# An antibody against the aromatic face of CspB

The antibody Fv in this run covered a β-sheet surface of the gammaproteobacterial cold shock-like protein CspB, where tryptophan, phenylalanine and histidine rings lie between lysine-bearing loops. The structures and binding effects described here, however reasonable they look, were all computed rather than measured.

Target sequence: METGTVKWFNNAKGFGFICPEGGGEDIFAHYSTIQMDGYRTLKAGQMVNFDVHQGPKGNHASLIVPLGLDVVLQEAIPQEHAALA

Starting design: VH: EVQLLESGGGLVQPGGSLRLSCAASGFTDSILIMSWVRQAPGKGLEWVSSILVIVGSTYYADSVKGRFTISRDNSKNTLYLQMNSLRAEDTAVYYCARESYNRYDGSFYFDVWGQGTTVTVSS VL: QAVLTQPASLSASPGASASLTCTLRSGISVDEKDIYWYQQKPGSPPQYLLRYKSDSDKQQGSGVPSRFSGSKDASANAGILLISGLQSEDEADYYCMIERIYKDVFGGGTKLTVL

This is the structural model for those sequences.
């Protein structure tokens, strides 16, 4: 389990990148691996814990756990997001 | 230089099937979204389908969901669009396109387009 | 109601400016969206022009002249593509696009004629 900061996350595309705390290359993050209820999203600058999984196209994050007070504040879901349900 | 070349278009009867291919070359970035965008004769652009290459996630326009399947052969760097249950309104030029991102904010735009392949659905 | 609405055609003289609008459907705020613009000339695939979200959050496409710029009219819920100093090669179809959740949506396009 590593710690990092979200570089960016495109909510419409459902993915982004994490900058690991220990350095190294940015780690790909897909919405399906984010551990939260409802619409799964991250914000730039948000801290996360995650595991790294080796995939055929490179390493990507798994078991992404948002950290801190930013978890509570990211629940503002625009009306268009409700259509996914 | 990144290049995309579509093939597999043609004339097909309603209810028929067709598979489009898009050969991709010259890629230097490992994180890509590949897409199909179509344009009916004299009409505007319509996004059809996308695939997120690294994890294989697929997305479809409501107009084609359940009938079309996007896929990719990683070993051949080739994108496919399997089109089933074709209708007259599917008649269009089909473009293969790549979406690239701004590394700082994650915005995406179609930066490379193929020349298109024509699909005609008529009885 | 269409997600994005563009006027079908627009005419302007060489050297003048053209203002192309892209109106978002009620329920989708233009303030929250990146507005992407594409140019398509006859017989060719589209080409990316620019993205506009705000004056501090925008991007010009590679090789796209600075006379192309984006803006928004919040009261009309619309994105705007401004083309100043019109040239004959600017005659083309212009499409706006937005990202929705796991979907891309294009406008119907505007045919710009340079007379």
């Amino acid at each position: 389990m590593e710690t990092g900061t979200v570089k960016w996350f495109n909510n419409a595309k459902g993915f982004g990148f994490i900058c690991p705390e220990g350095g190294g290359e940015d780690i790909f993050a897909h919405y399906s691996t984010i551990q939260m209820d409802g619409y799964r999203t991250l914000k730039a600058g948000q801290m996360v814990n995650f595991d790294v999984h080796q995939g055929p196209k490179g390493n990507h994050a798994s078991l992404i756990v948002p950290l801190g007070l930013d978890v509570v504040l990211q629940e503002a879901i625009p009306q268009e997001h409700a259509a996914l349900a | 230089e990144v290049q995309l070349l579509e093939s597999g278009g043609g004339l097909v009867q309603p209810g028929g099937s067709l598979r489009l291919s898009c050969a991709a070359s010259g890629f230097t970035d490992s994180i890509l979204i590949m897409s199909w965008v179509r344009q009916a004769p004299g009409k505007g652009l319509e996004w059809v389908s996308s695939i997120l290459v690294i994890v294989g996630s697929t997305y479809y326009a409501d107009s084609v969901k359940g009938r079309f399947t996007i896929s990719r052969d990683n070993s051949k760097n080739t994108l496919y669009l399997q089109m089933n249950s074709l209708r007259a309104e599917d008649t269009a030029v089909y473009y293969c396109a790549r979406e690239s991102y701004n590394r700082y904010d994650g915005s995406f735009y179609f930066d490379v387009w193929g020349q298109g392949t024509t699909v005609t659905v008529s009885s | 109601q269409a997600v994005l609405t563009q006027p079908a055609s627009l005419s302007a003289s060489p050297g003048a400016s053209a203002s192309l609008t892209c109106t978002l459907r009620s329920g989708i705020s233009v303030d929250e969206k990146d507005i992407y613009w594409y140019q398509q000339k006859p017989g060719s695939p589209p080409q990316y022009l620019l993205r506009y979200k705000s004056d501090s959050d925008k991007q010009q496409g590679s090789g796209v002249p600075s006379r192309f710029s984006g803006s928004k009219d919040a009261s009309a819920n619309a994105g705007i593509l401004l083309i100043s100093g019109l040239q004959s090669e600017d005659e083309a179809d212009y499409y706006c696009m937005i990202e929705r959740i796991y979907k891309d949506v294009f406008g119907g396009g505007t045919k710009l004629t340079v007379l």

Antibody residues carry H: for the heavy chain or L: for the light chain, and target residues have no prefix. Numbering is sequential along each chain, not by an antibody scheme.

At the start, CDR-H2 lay against Phe15, Phe28, His30 and Lys57, while CDR-H3 reached Trp8 and Asn10. Lys13 formed salt bridges with H:Glu99, L:Glu99 and L:Asp104, and the light chain also met the target's tail around Glu80. A script chose the substitutions, making each trial on the running best.

## The heavy chain on the aromatic sheet

Trial 1 changed H:Leu52 to Ile and H:Phe108 to Tyr, and predicted affinity stayed about level. The isoleucine rested on Phe15 and Phe28 as the leucine had. The tyrosine kept Asn10, Lys13 and Phe15 but lost Trp8. Elsewhere, new packing around Phe28, Gly58 and His60 may have offset the loss of the L:Glu99 salt bridge. The starting design remained the running best.

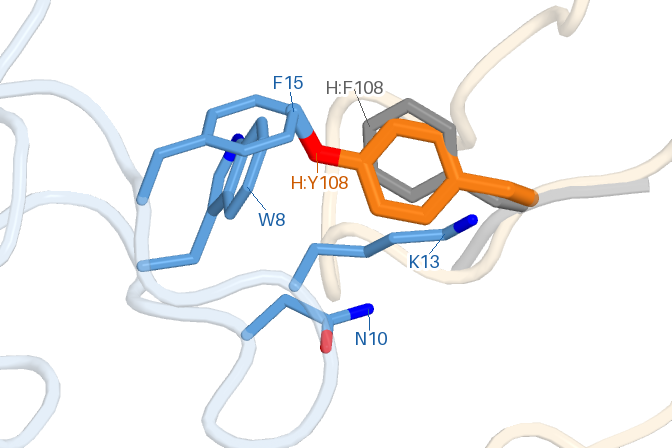
H:Phe108 to Tyr beside Trp8, Asn10, Lys13 and Phe15, with the old side chain gray, the new one orange and target residues blue. Dashes in these pictures mark polar contacts in a single prediction; the text goes by what most predictions agree on, which may be fewer bonds.

In trial 2, H:Ile54 to Met and H:Val55 to Asn improved the modelled interface, and both were carried forward. The methionine retained Phe28 and Lys57 and added a hydrogen bond from its backbone to His60, while the asparagine stayed against Phe28 and His30. H:Tyr59 gained a hydrogen bond to His30, though H:Leu52 left Phe28. Replacing adjacent β-branched residues may have let the loop settle more comfortably, but neither substitution was tested alone.

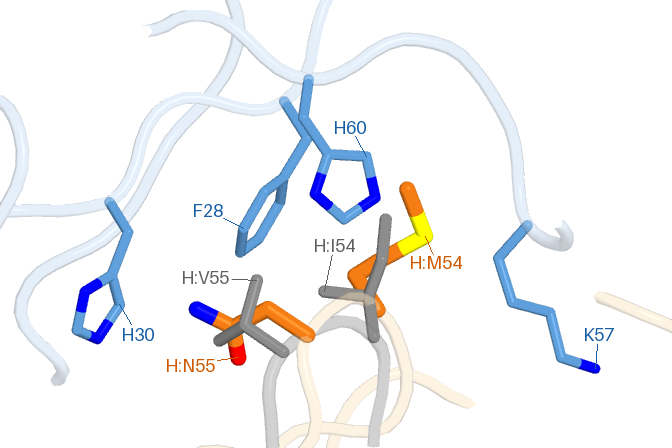
H:Ile54 to Met and H:Val55 to Asn, with Phe28, His30, Lys57 and His60.

Trial 3 combined H:Leu52 to Ile with H:Gly106 to Ser and outperformed the running best in silico. Isoleucine reached both Phe15 and Phe28, where leucine now reached only Phe15. Serine kept the glycine's backbone hydrogen bond to Asn10 and perhaps restrained the loop. Both were kept. Either could have contributed, since the isoleucine's earlier appearance involved a different partner and background.

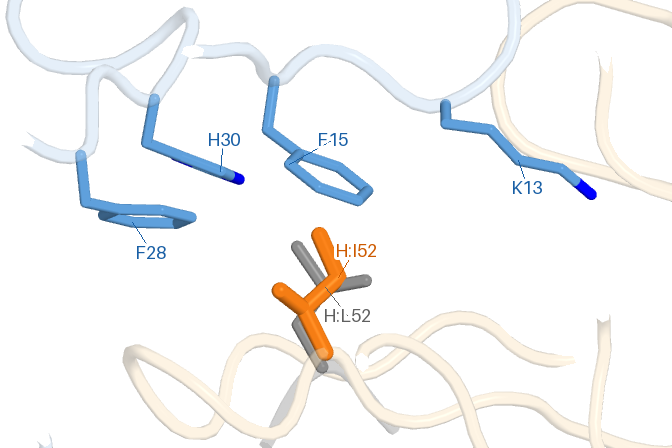
H:Leu52 to Ile among Lys13, Phe15, Phe28 and His30.

With H:Tyr101 to Lys and L:Asp34 to Asn in trial 4, predicted affinity increased, and this design became the running best. Lysine lay against Trp8 as tyrosine had, a reasonable place for a long, positively charged side chain. Neither residue at L:34 made a lasting target contact. The gains appeared elsewhere: H:Ser106 packed against Asn10 and hydrogen-bonded to the Phe9 backbone, and L:Glu99 hydrogen-bonded to Asn10. The benefit may therefore have been indirect.

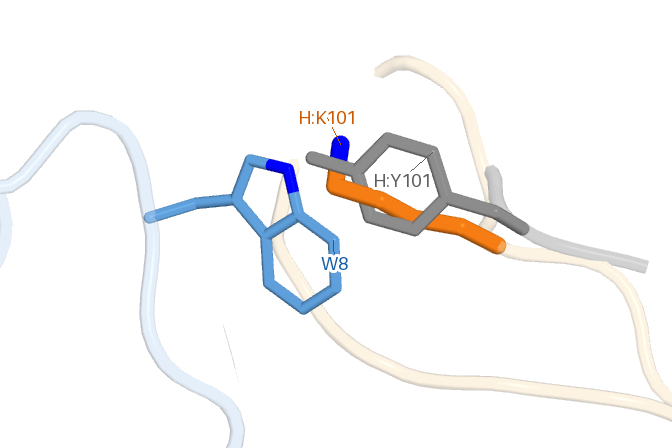
H:Tyr101 to Lys next to Trp8.

## Around Trp8, Asn10 and His30

Trial 5, H:Ser107 to His with L:Lys103 to Leu, had a negative predicted effect and was discarded. The histidine lost the serine's faint contact with Asn10, and the leucine only brushed Ala12, like the lysine before it. These contacts explain little, so the cost may have arisen elsewhere. H:Met54 left Phe17, H:Lys101 left Trp8 and H:Ser106 lost its bond to Phe9, although H:Arg103 picked up Trp8 and Phe17.

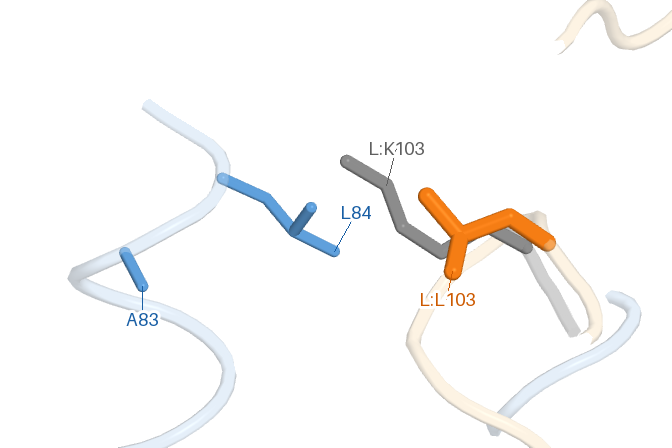
L:Lys103 to Leu, shown with Ala83 and Leu84.

H:Tyr59 to Ser and H:Ser106 to Thr, in trial 6, were predicted to be tolerated, leaving the running best in place. Shortening H:59 removed hydrogen bonds to His30 and the Lys13 backbone. Threonine kept the contacts with Trp8 and Asn10 but packed against Phe9 instead of hydrogen-bonding to it. The lost bonds were apparently dispensable or compensated.

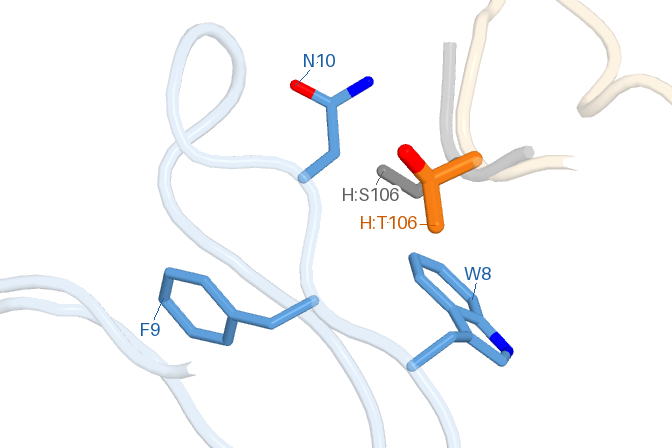
H:Ser106 to Thr alongside Trp8, Phe9 and Asn10.

Trial 7 made H:Leu32 to Ala and L:Lys103 to Asn, with little change in predicted affinity, and neither was retained. Alanine gave up the leucine's packing against Trp8, Phe15 and Phe17, and asparagine lost a glancing contact with Ala12. Neighbouring H:Ile31 now met Trp8 and Phe17, which may explain why the leucine could be spared.

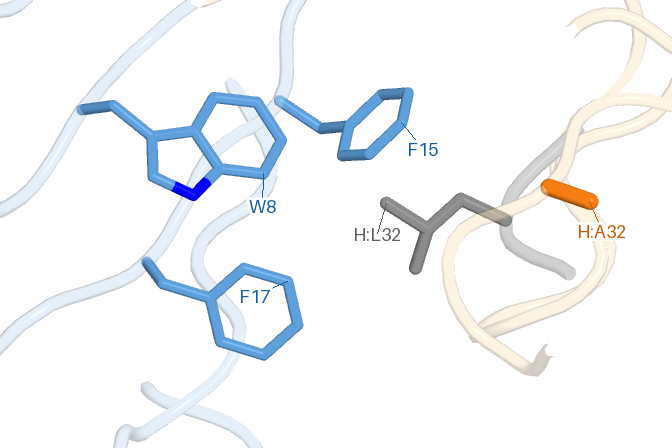
H:Leu32 to Ala, with Trp8, Phe15 and Phe17.

Trial 8 paired H:Ser57 to Leu with H:Ser106 to Asn, and the modelled interface deteriorated. Leucine still touched His30 but lacked the hydroxyl to hydrogen-bond with it, and H:Asn55 lost that ring. The asparagine at H:106 kept Trp8 and the backbone bond to Asn10, while losing the Asn10 packing and the Phe9 bond. Either site could have been responsible, and the pair was dropped.

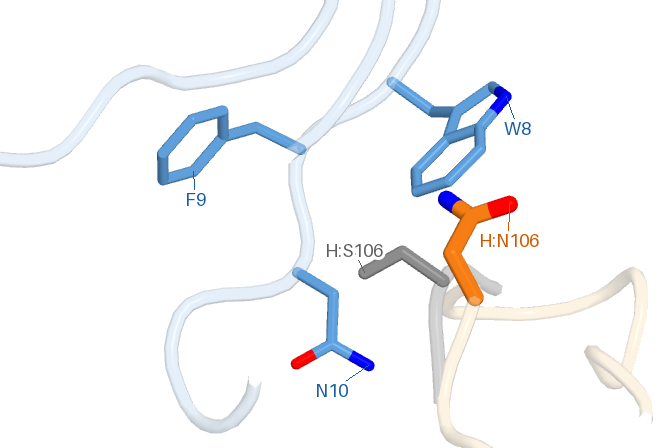
H:Ser106 to Asn near Trp8, Phe9 and Asn10.

## The Lys13 loop and the adjoining sheet

In trial 9, L:Glu99 to Arg and L:Ile101 to Leu were predicted to be severely damaging and were rejected. The variant could not be placed reliably on the target, so its contacts are unknown. The glutamate had engaged Asn10, Ala12 and Lys13, and the isoleucine Tyr39, Glu80 and Leu84. Repulsion between arginine and Lys13 is a plausible cause, though the leucine may have contributed.

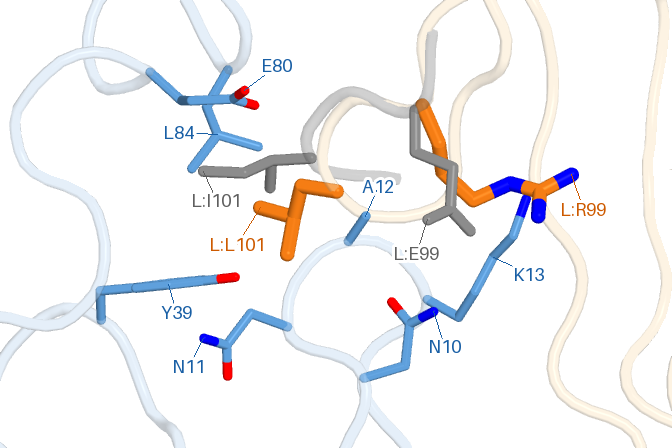
L:Glu99 to Arg and L:Ile101 to Leu laid onto the earlier design's pose, with Asn10, Ala12, Lys13, Tyr39, Glu80 and Leu84.

Trial 10 introduced H:Met54 to Trp and H:Glu99 to Val, and predicted affinity decreased sharply. Tryptophan spread across Phe17, Phe28, Lys57, Gly58 and His60 without the methionine's backbone bond to His60. Valine removed a salt bridge to Lys13, and the whole pose shifted. Added bulk, lost charge or both could have moved it. Neither substitution was kept.

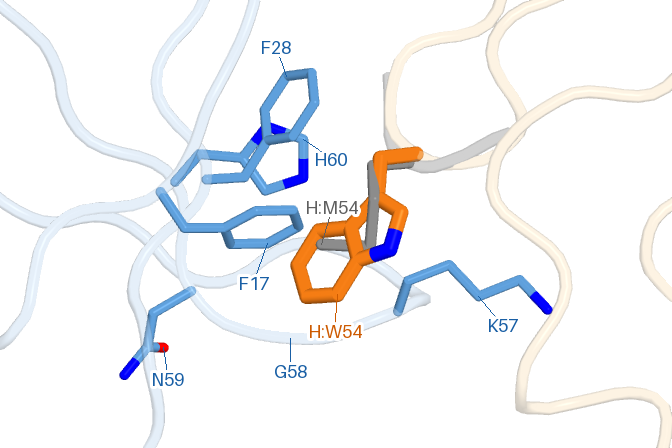
H:Met54 to Trp among Phe17, Phe28, Lys57, Gly58 and His60.

For H:Asn55 to Asp and H:Ser106 to Lys, in trial 11, the predicted effect was roughly neutral, and the running best stood. Aspartate held Phe28 but lost His30. Lysine kept only Trp8 and the backbone bond to Asn10, just as asparagine had in trial 8. That parallel suggests, without proving, that H:Ser57 to Leu was the costlier part of the earlier pair.

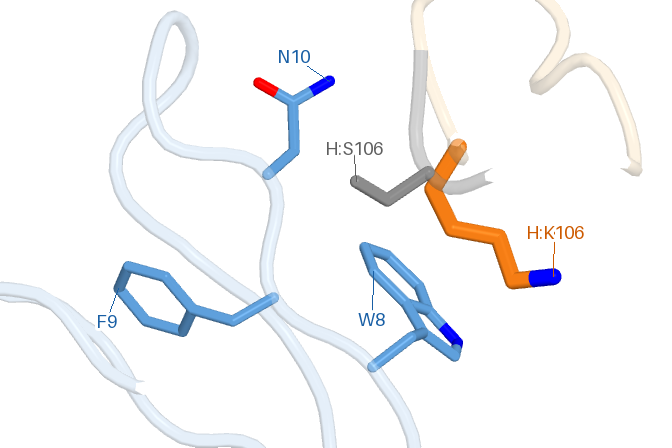
H:Ser106 to Lys beside Trp8, Phe9 and Asn10.

Trial 12, H:Glu99 to Val with L:Gly27 to Ile, underperformed by a wide margin in silico and was set aside. Valine again lost the Lys13 salt bridge, while isoleucine packed against Ala83 where glycine had grazed Gln79. Some heavy-chain packing on Trp8, Phe17 and His30 also disappeared. Large predicted losses with different partners point toward the shared valine substitution, although it was never tried alone.

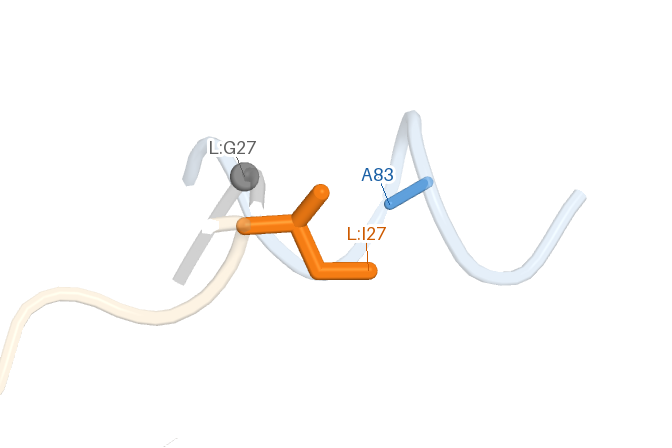
L:Gly27 to Ile, shown with Ala83.

## The His30 edge and the light-chain contacts

Trial 13 took H:Tyr59 to Thr and L:Lys33 to Tyr and performed on a par with the running best in silico, so neither was adopted. Threonine lost the bonds to His30 and the Lys13 backbone, as serine had in trial 6. At L:33, a hydrogen bond to Glu80 replaced the salt bridge and may have served about as well.

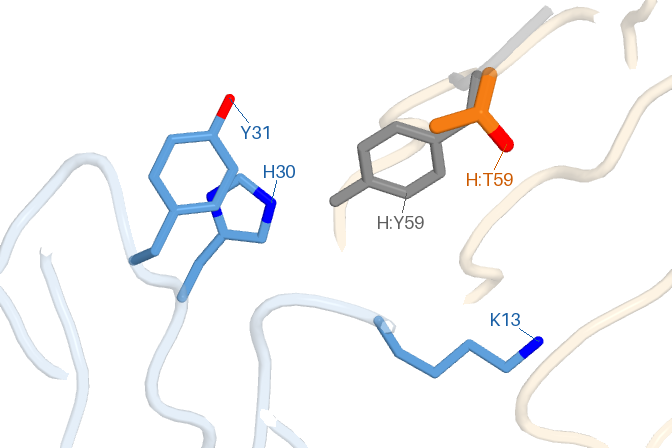
H:Tyr59 to Thr near Lys13, His30 and Tyr31.

After H:Asn55 to Gln and L:Arg100 to Gly in trial 14, predicted affinity decreased, and the running best was unchanged. The longer glutamine kept Phe28 and His30 and reached His60. Glycine lost the arginine's packing against Glu80 and only skimmed Ala12 and Leu84. L:Ile101 also let go of Glu80, while new contacts formed farther along the tail. A more flexible CDR-L3 could account for this, but the glutamine cannot be cleared.

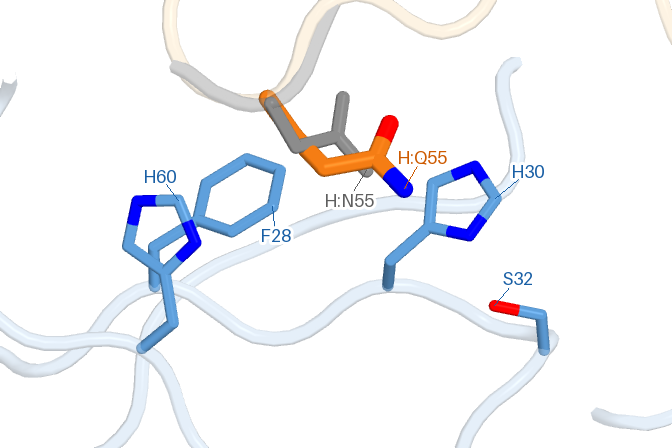
H:Asn55 to Gln, with Phe28, His30, Ser32 and His60.

Trial 15 changed L:Glu99 to Thr and L:Arg100 to Lys, and the predicted effect was negative. Threonine stayed against Ala12 and Lys13 but lost the salt bridge and the hydrogen bond to Asn10. Lysine preserved the arginine's charge without its contact with Glu80. Either loss might explain the result, and the pair was not kept.

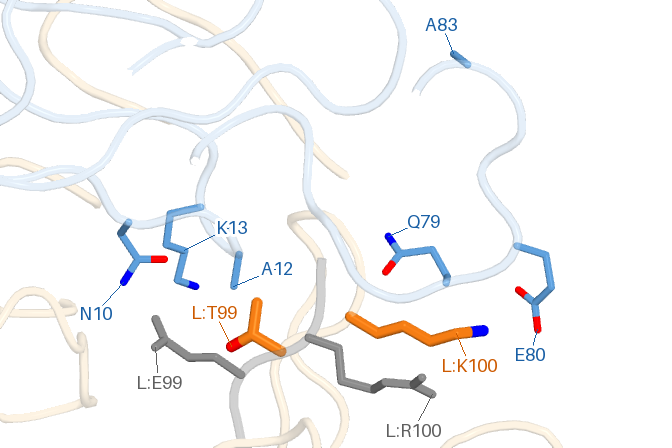
L:Glu99 to Thr and L:Arg100 to Lys, with Asn10, Ala12, Lys13 and Glu80.

## The interface as a whole

The overall best was the design from trial 4, which far outperformed the start in silico and had a confidently predicted interface. It carried H:Leu52 to Ile, H:Ile54 to Met, H:Val55 to Asn, H:Tyr101 to Lys, H:Gly106 to Ser and L:Asp34 to Asn.

Final design: VH: EVQLLESGGGLVQPGGSLRLSCAASGFTDSILIMSWVRQAPGKGLEWVSSIIVMNGSTYYADSVKGRFTISRDNSKNTLYLQMNSLRAEDTAVYYCARESKNRYDSSFYFDVWGQGTTVTVSS VL: QAVLTQPASLSASPGASASLTCTLRSGISVDEKNIYWYQQKPGSPPQYLLRYKSDSDKQQGSGVPSRFSGSKDASANAGILLISGLQSEDEADYYCMIERIYKDVFGGGTKLTVL

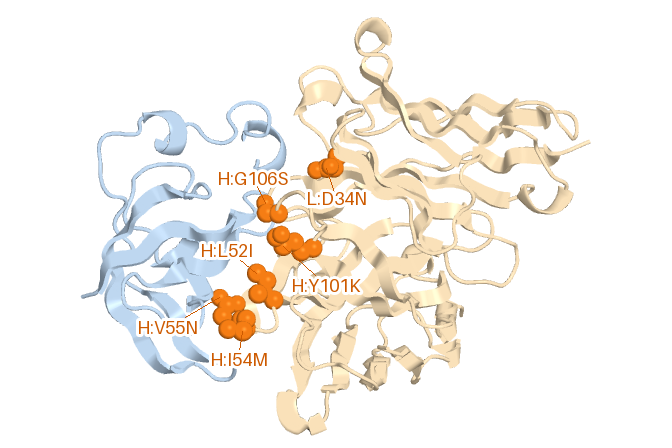
The whole final complex, with the target pale blue, the binder pale orange and side chains that differ from the start as orange spheres.

Because substitutions came in pairs, preferences at single positions remain inferences. Most clearly, the predictions favored acidic partners for Lys13, supplied by H:Glu99 and L:Glu99 alongside L:Asp104, which was never varied. Over the phenylalanines they favored hydrophobic cover from H:Ile52, H:Met54 and an aromatic ring at H:108. Small polar side chains, H:Asn55 and H:Ser57, suited His30. H:Lys101 and H:Ser106 suited the Trp8 edge, and L:Arg100 and L:Ile101 held the tail at Glu80.

There appeared to be room for variation at H:32, H:59, H:106 and L:33. The predictions argued most strongly against neutralizing or reversing the glutamates beside Lys13. More tentatively, they counted against tryptophan at H:54, a hydrophobic replacement for H:Ser57 and removal of the arginine at L:100.